# Minibinder variants against a Cytophagales HPt domain-containing protein

The target was an HPt domain-containing protein from Cytophagales.

Target sequence: MDFSYLNSISDGDLDFVQQFVSTFENNTANIVASMKKAYENGSKDDLKKLAHQLKPSLQMLELETLQISVDIQDDPEAATAETIAAIEKDCLDAVVALKAEYNL

Starting minibinder: NHLSDAAQDRYNDYQDLFNIAMIILNHAIALGLPDVIKDTEKFLKVIQKKLDKILAGESEYDEEEQDEAARILFELMDQYGRASKAKLNQ

In silico complex, binder last:
Amino acid sequence: MDFSYLNSISDGDLDFVQQFVSTFENNTANIVASMKKAYENGSKDDLKKLAHQLKPSLQMLELETLQISVDIQDDPEAATAETIAAIEKDCLDAVVALKAEYNL
Amino acid sequence: NHLSDAAQDRYNDYQDLFNIAMIILNHAIALGLPDVIKDTEKFLKVIQKKLDKILAGESEYDEEEQDEAARILFELMDQYGRASKAKLNQ
Repeated sequence: MDFSYLNSISDGDLDFVQQFVSTFENNTANIVASMKKAYENGSKDDLKKLAHQLKPSLQMLELETLQISVDIQDDPEAATAETIAAIEKDCLDAVVALKAEYNL
Repeated sequence: NHLSDAAQDRYNDYQDLFNIAMIILNHAIALGLPDVIKDTEKFLKVIQKKLDKILAGESEYDEEEQDEAARILFELMDQYGRASKAKLNQ
């Protein structure tokens, strides 16, 4: 993950970063929960839509699992328990790293 | 909650974009960045219309609209970053 983009727009404004991290955490947690539900239900169209919905959040922090979300959008069979868990871990790790980087 | 799961996810996606844009707007107002304020307010009005349509049950999934909304948000973030740095260097 790479925080250079967020740094370039926030310019050291900790209040900006804190609001961004909170929004990112809530957005990605809600999307991942919905992806798990869609996967359990076999809802392939929902998986495509949720993967598409997730891409801006992963892109803003340049997260490595962005490619997984692209793959699921192109083919929902790329969504597995393992690939969804990898996305979830990447998002949770990003929140921890951001809080450590900015002393939140 | 009267929305289907898919409609709720679409609502949440646009609401999430709205919330990020509100961060930009509040900070642009505090710094006095009139072009950022104007463009961000325009974006917020467009997103509010999309949210209203979803609540009314009138919205269909449209990947191109979601891509465009995300692209504009990134442009607003870039615009804010440039304008805020220029202001602070005065």

All structures and binding outcomes here were computed, with no affinity measurements behind them.

## Helix 3 and the early turns of helix 1

Leu73→Phe + Asp78→Leu, both in binder helix 3, was predicted to be very harmful relative to the starting design. Leu73 had rested against target Met60, and Asp78 had hydrogen-bonded to target Tyr5. The mutant could not be placed reliably on the target, so its contacts were unknown and neither replacement could be singled out. The start remained the working design.

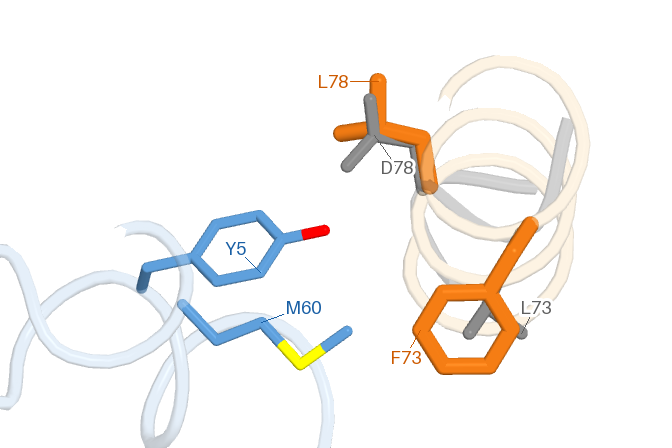
Leu73→Phe + Asp78→Leu overlaid on the earlier pose by target Tyr5 and Met60, with old side chains gray, new ones orange and target residues blue. These views use one predicted model apiece and draw its polar contacts as dashes; the text goes by what most predictions agree on, which may be fewer bonds.

Glu63→Lys + Leu88→Tyr, also in helix 3, was expected to reduce affinity sharply and was dropped. Glu63 had lain against target His52 and hydrogen-bonded to target Gln73, whereas Leu88 had only grazed target Asp11. No dependable binding mode emerged. Reversing the charge at a well-engaged position was a plausible cause, although the tyrosine may have contributed.

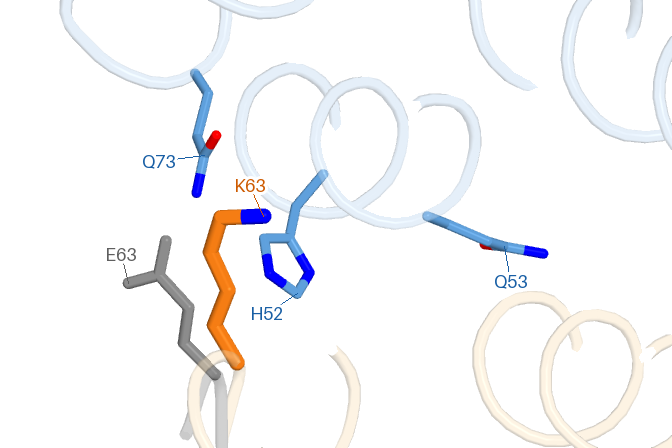
Glu63→Lys overlaid on the earlier pose, with target His52, Gln53 and Gln73.

Glu63→Ser alone was predicted to be harmful, leaving the working design unchanged. Serine scarcely reached target His52 and lost the hydrogen bond to target Gln73. This suggested that the position needed a side chain long enough to lie against the histidine.

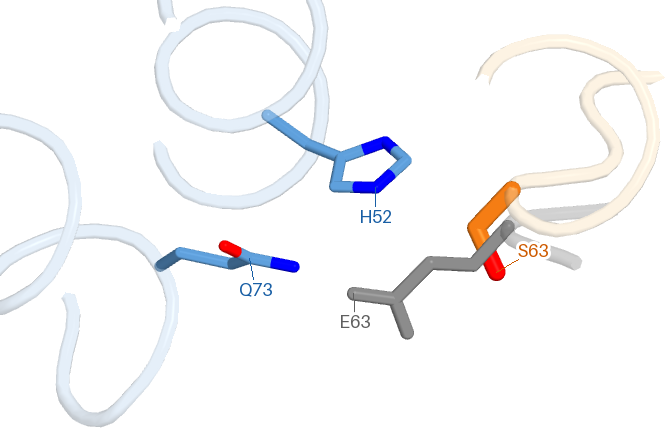
Glu63→Ser beside target His52 and Gln73.

Asp9→Asn, in helix 1, was expected to enhance affinity and entered the working design. Like the aspartate, Asn9 hydrogen-bonded to target Ser34 and sat against target Leu50. Elsewhere, binder His27 gained contact with target Asp15, and binder Lys85 added a hydrogen bond to target Ser8. A neutral amide may have been easier than a carboxylate to bury beside a leucine, though the unchanged local contacts did not establish this.

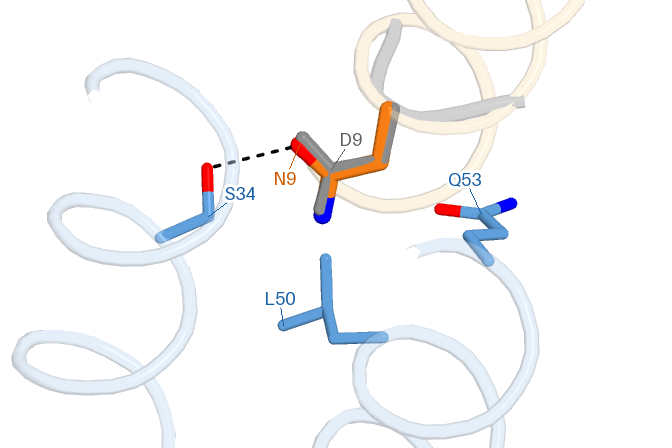
Asp9→Asn with target Ser34, Leu50 and Gln53.

## Target His52 and the target's N-terminal region

The helix 3 replacement Asp67→Glu was predicted to be severely harmful and was not kept. Asp67 had both touched and hydrogen-bonded to target His52, while the mutant had no convincing placement. Glutamate keeps the charge but adds a methylene group, so the site probably depended on the exact reach of the carboxylate.

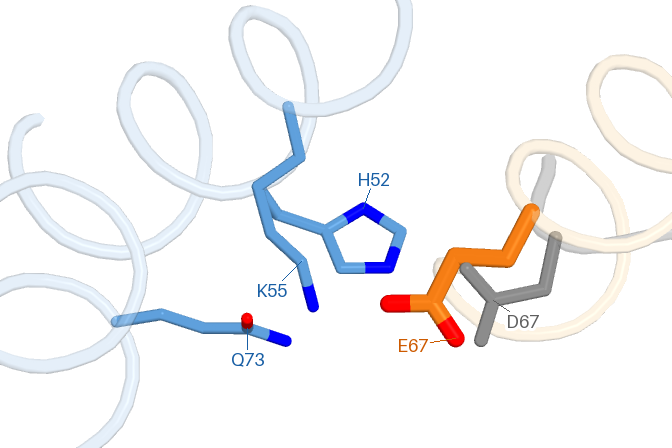
Asp67→Glu overlaid on the earlier pose, with target His52, Lys55 and Gln73.

Near the end of helix 3, Lys85→Arg was expected to reduce affinity greatly. Lysine had hydrogen-bonded to both the backbone and the side chain of target Ser8. Arginine kept only the backbone bond and leaned against target Asp11, while binder Leu73 lost contact with target Met60. The bulkier guanidinium group may have shifted the helix. Lys85 stayed.

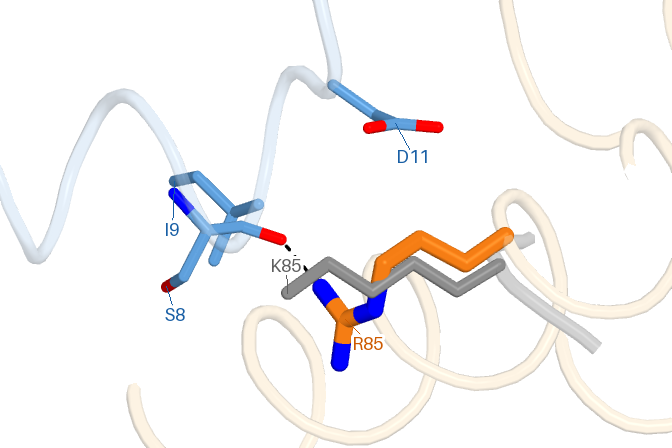
Lys85→Arg near target Ser8, Ile9 and Asp11.

Asp13→Asn + Ser84→Glu was predicted to be highly harmful and was rejected. In helix 1, binder residue 13 lay against target Gln53 before and after. In helix 3, Ser84 had brushed target Ile9, whereas Glu84 put a negative charge close to target Asp11. Binder Leu73 and Phe74 also parted from target Met60 and Gln59, respectively. Charge repulsion was a reasonable explanation, but neither replacement was tested alone.

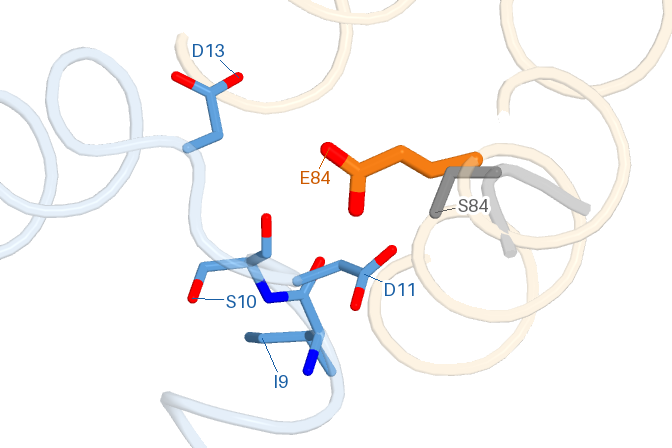
Ser84→Glu with target Ile9, Ser10, Asp11 and Asp13.

Changing two helix 3 aromatics, Phe74→Trp + Tyr80→Glu, was expected to reduce affinity steeply. Phe74 had nestled among target Tyr5, Pro56, Gln59 and Met60, and Tyr80 had covered target Phe16. The mutant gave no trustworthy complex and was set aside. The larger indole may have been crowded, the glutamate may have suited a nonpolar neighbour poorly, or both.

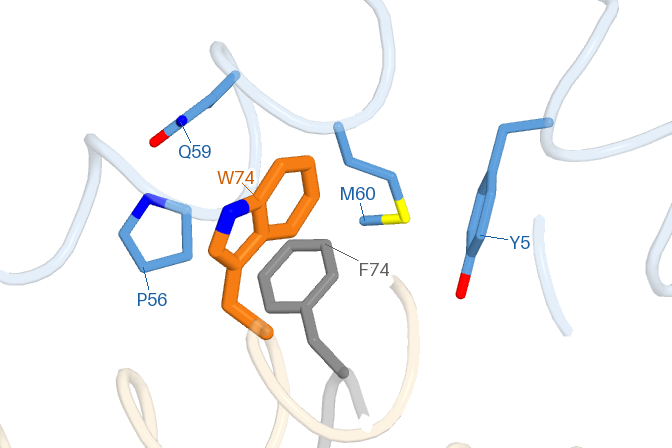
Phe74→Trp among target Tyr5, Pro56, Gln59 and Met60.

## The face of helix 1

His27→Phe was predicted to be strongly harmful, so histidine was retained. The new ring still met target Asp15 and Phe16 but could not reproduce the hydrogen bond to target Asp13. Binder Leu73 also left target Met60, and binder Lys85 lost its bond to the side chain of target Ser8. A polar ring seemed better suited to this acidic edge.

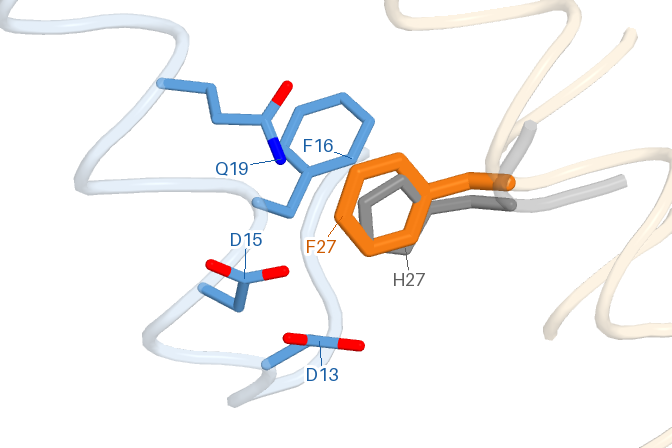
His27→Phe with target Asp13, Asp15, Phe16 and Gln19.

Asp5→Phe was expected to enhance affinity greatly, and it joined Asn9 in the working design. Asp5 had formed a salt bridge with target Lys37. The phenyl ring instead settled against target Ser34, Lys37, Ala38, Asp46 and Leu50. Exposed salt bridges often contribute little because water competes for both charges, so covering the alanine, the leucine and the lysine's hydrocarbon stem probably more than repaid the loss.

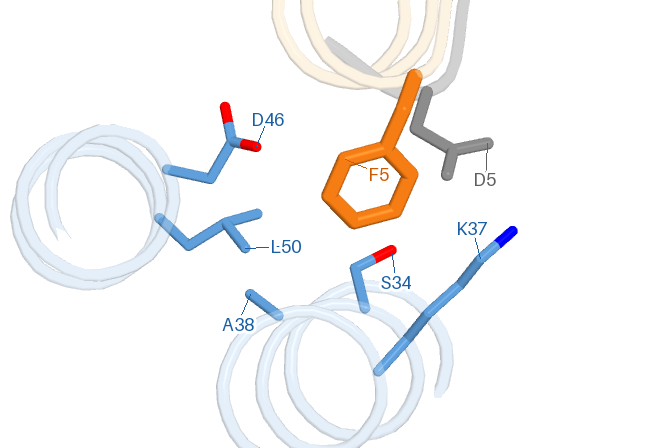
Asp5→Phe among target Ser34, Lys37, Ala38, Asp46 and Leu50.

Farther along the helix, Asp13→Phe + Asp16→Phe was predicted to be helpful, and both replacements were carried forward. Binder Phe13 kept the contact with target Gln53 and added Pro56. Binder Phe16 kept target Asn27 and also reached Thr23, Ser57 and Met60. Binder Tyr61 and Gln66 gained hydrogen bonds to target His52, with Gln66 also resting against it. Exchanging short acids for rings likely buried more nonpolar surface, but the share due to each was unresolved.

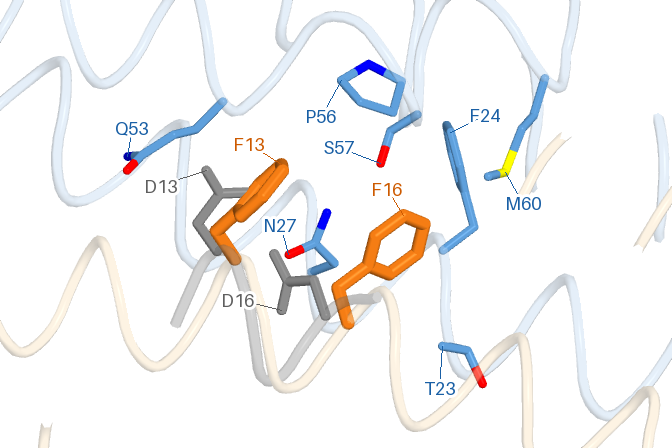
Asp13→Phe + Asp16→Phe with target Thr23, Phe24, Asn27, Gln53, Pro56, Ser57 and Met60.

Against this new working design, Ile20→Lys was expected to reduce affinity substantially and was discarded. Lysine touched target Phe20 and Thr23, just as isoleucine had. However, binder Phe13 lost target Pro56, and binder Phe16 lost target Ser57 and Met60. Accommodating a charge in this largely nonpolar area may have displaced the neighbouring rings.

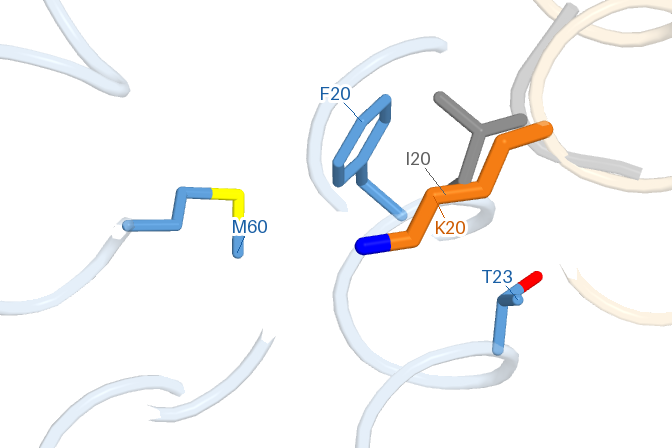
Ile20→Lys beside target Phe20, Thr23 and Met60.

## The rim near target Thr23, Ile9 and Tyr5

Asn19→Asp, in helix 1, was predicted to be harmless but offered no clear gain and was not adopted. Both side chains merely skimmed target Thr23. The position was probably exposed enough for the new charge to remain in water.

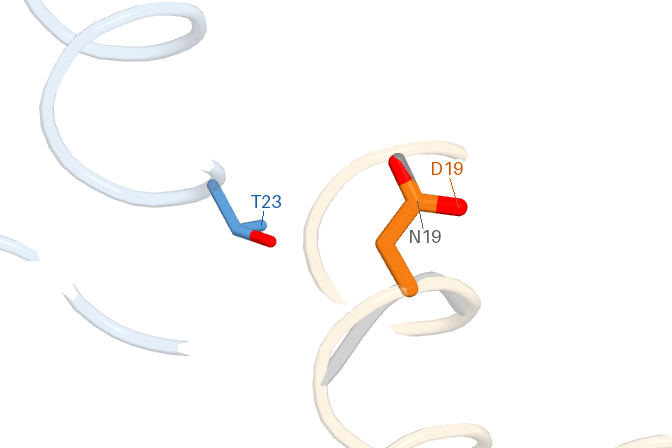
Asn19→Asp next to target Thr23.

In helix 3, Gly81→Ala was expected to leave affinity about the same. The added methyl group turned a glancing contact with target Ile9 into a closer fit. Binder Ile23 gained target Phe20, while binder Phe74 lost target Gln59. These small shifts may have cancelled out, and the working design kept glycine.

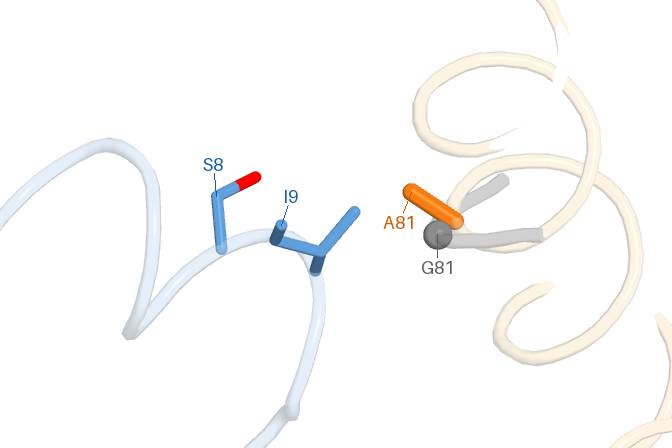
Gly81→Ala by target Ser8 and Ile9.

Ile23→Leu + Asp78→His, spanning helices 1 and 3, was predicted to be neutral and was not taken forward. Leu23 preserved the contacts with target Phe16 and Gln19 and added Phe20. His78 gave up the hydrogen bond to target Tyr5 and hardly reached that residue. Either the bond mattered little or the extra packing compensated for it.

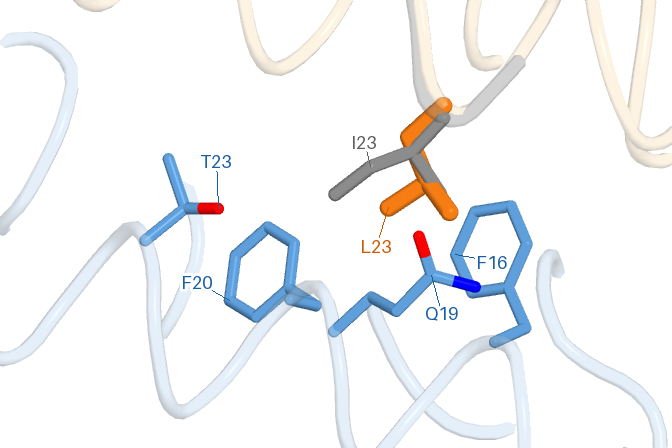
Ile23→Leu with target Phe16, Gln19, Phe20 and Thr23.

## The central patch and target His52 and Gln53

Phe16→Arg + Tyr61→Val was expected to reduce affinity drastically, and the working design stood. Binder Phe16, in helix 1, had covered target Thr23, Asn27, Ser57 and Met60. Tyr61, in the loop before helix 3, had lain along target Lys49 and hydrogen-bonded to target His52. The mutant's position on the target was too uncertain to interpret. Arginine brought charge to a packed site and valine lacked tyrosine's reach and hydroxyl, so either could have been responsible.

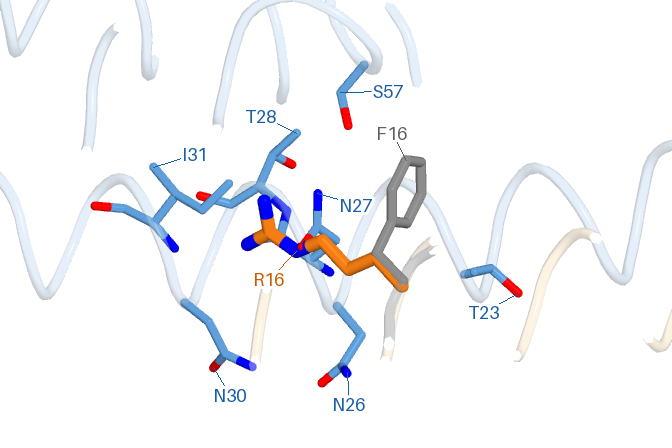
Phe16→Arg overlaid on the earlier pose, with target Thr23, Asn26, Asn27, Thr28, Asn30, Ile31 and Ser57.

The helix 3 mutant Gln66→Glu + Phe74→Gln was predicted to be harmless, though it did not displace the working design. Glu66 kept the hydrogen bonds to target His52 and Gln53 but stayed packed only against Gln53. Gln74 touched and hydrogen-bonded to target Tyr5, giving up the ring's contacts with Pro56, Gln59 and Met60. An aromatic at binder position 74 thus appeared dispensable, at least alongside Glu66.

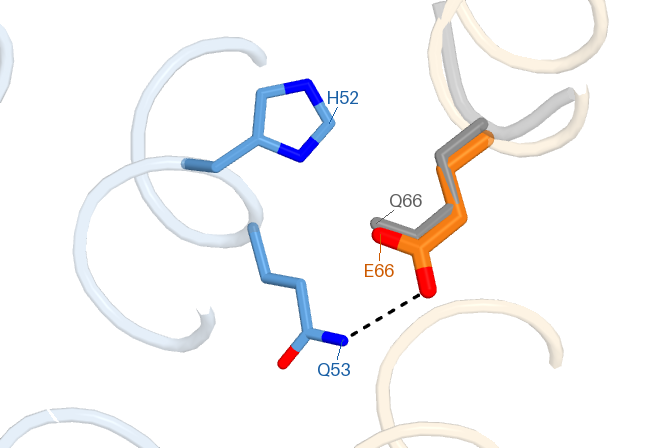
Gln66→Glu facing target His52 and Gln53.

Little change in affinity was expected from Glu63→Tyr + Gln66→Thr, and the pair was not retained. Tyr63 still lay against target His52 but lacked the hydrogen bond to target Gln73. Thr66 touched only target His52, losing the bonds to His52 and Gln53. Binder Tyr61 gained packing against both, while binder Phe16 lost target Ser57. Packing around the histidine may have made up for the missing polar contacts.

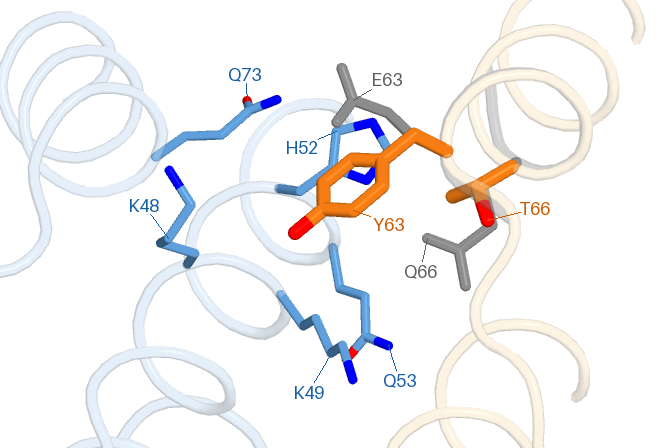
Glu63→Tyr + Gln66→Thr with target Lys48, Lys49, His52, Gln53 and Gln73.

## The whole interface

The best design overall carried Asp5→Phe + Asp9→Asn + Asp13→Phe + Asp16→Phe. Its interface was modelled with confidence, and its predicted affinity was far better than that of the start.

Final minibinder: NHLSFAAQNRYNFYQFLFNIAMIILNHAIALGLPDVIKDTEKFLKVIQKKLDKILAGESEYDEEEQDEAARILFELMDQYGRASKAKLNQ

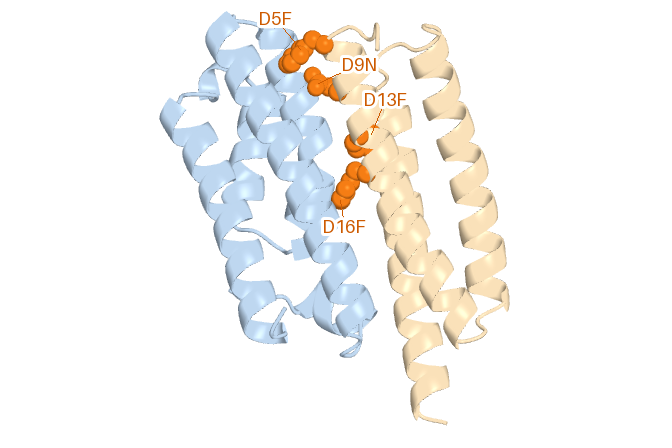
The final complex, with the target pale blue, the binder pale orange and side chains that differ from the start as orange spheres.

The predictions favored an uncharged, largely aromatic face on binder helix 1. The clearest case was phenylalanine at position 5, over target Lys37, Ala38 and Leu50. A neutral amide suited position 9, next to target Ser34. Phenylalanines at 13 and 16 helped as a pair, reaching target Pro56 and Met60. Aliphatic side chains at 20 and 23 continued this face toward target Phe20 and Phe16, and position 27 favored a ring able to hydrogen-bond.

Around target His52, the predictions favored aspartate at binder position 67 and a side chain long enough for packing at 63. Lysine was preferred to arginine at 85, beside target Ser8. Binder Tyr61, Ala70, Leu73, Met77 and Tyr80 supplied further packing, although none was varied alone. Binder positions 19 and 81 tolerated small changes, and 23, 66, 74 and 78 accepted particular replacements within pairs.

The replacements to avoid, as modelled, were lysine at 20, phenylalanine at 27, serine at 63, and even the conservative Asp67→Glu and Lys85→Arg. With less certainty, because the evidence came from double mutants, the predictions also disfavored positive charge at 16 or 63, negative charge at 80 or 84, and bulkier side chains at 73 or 74.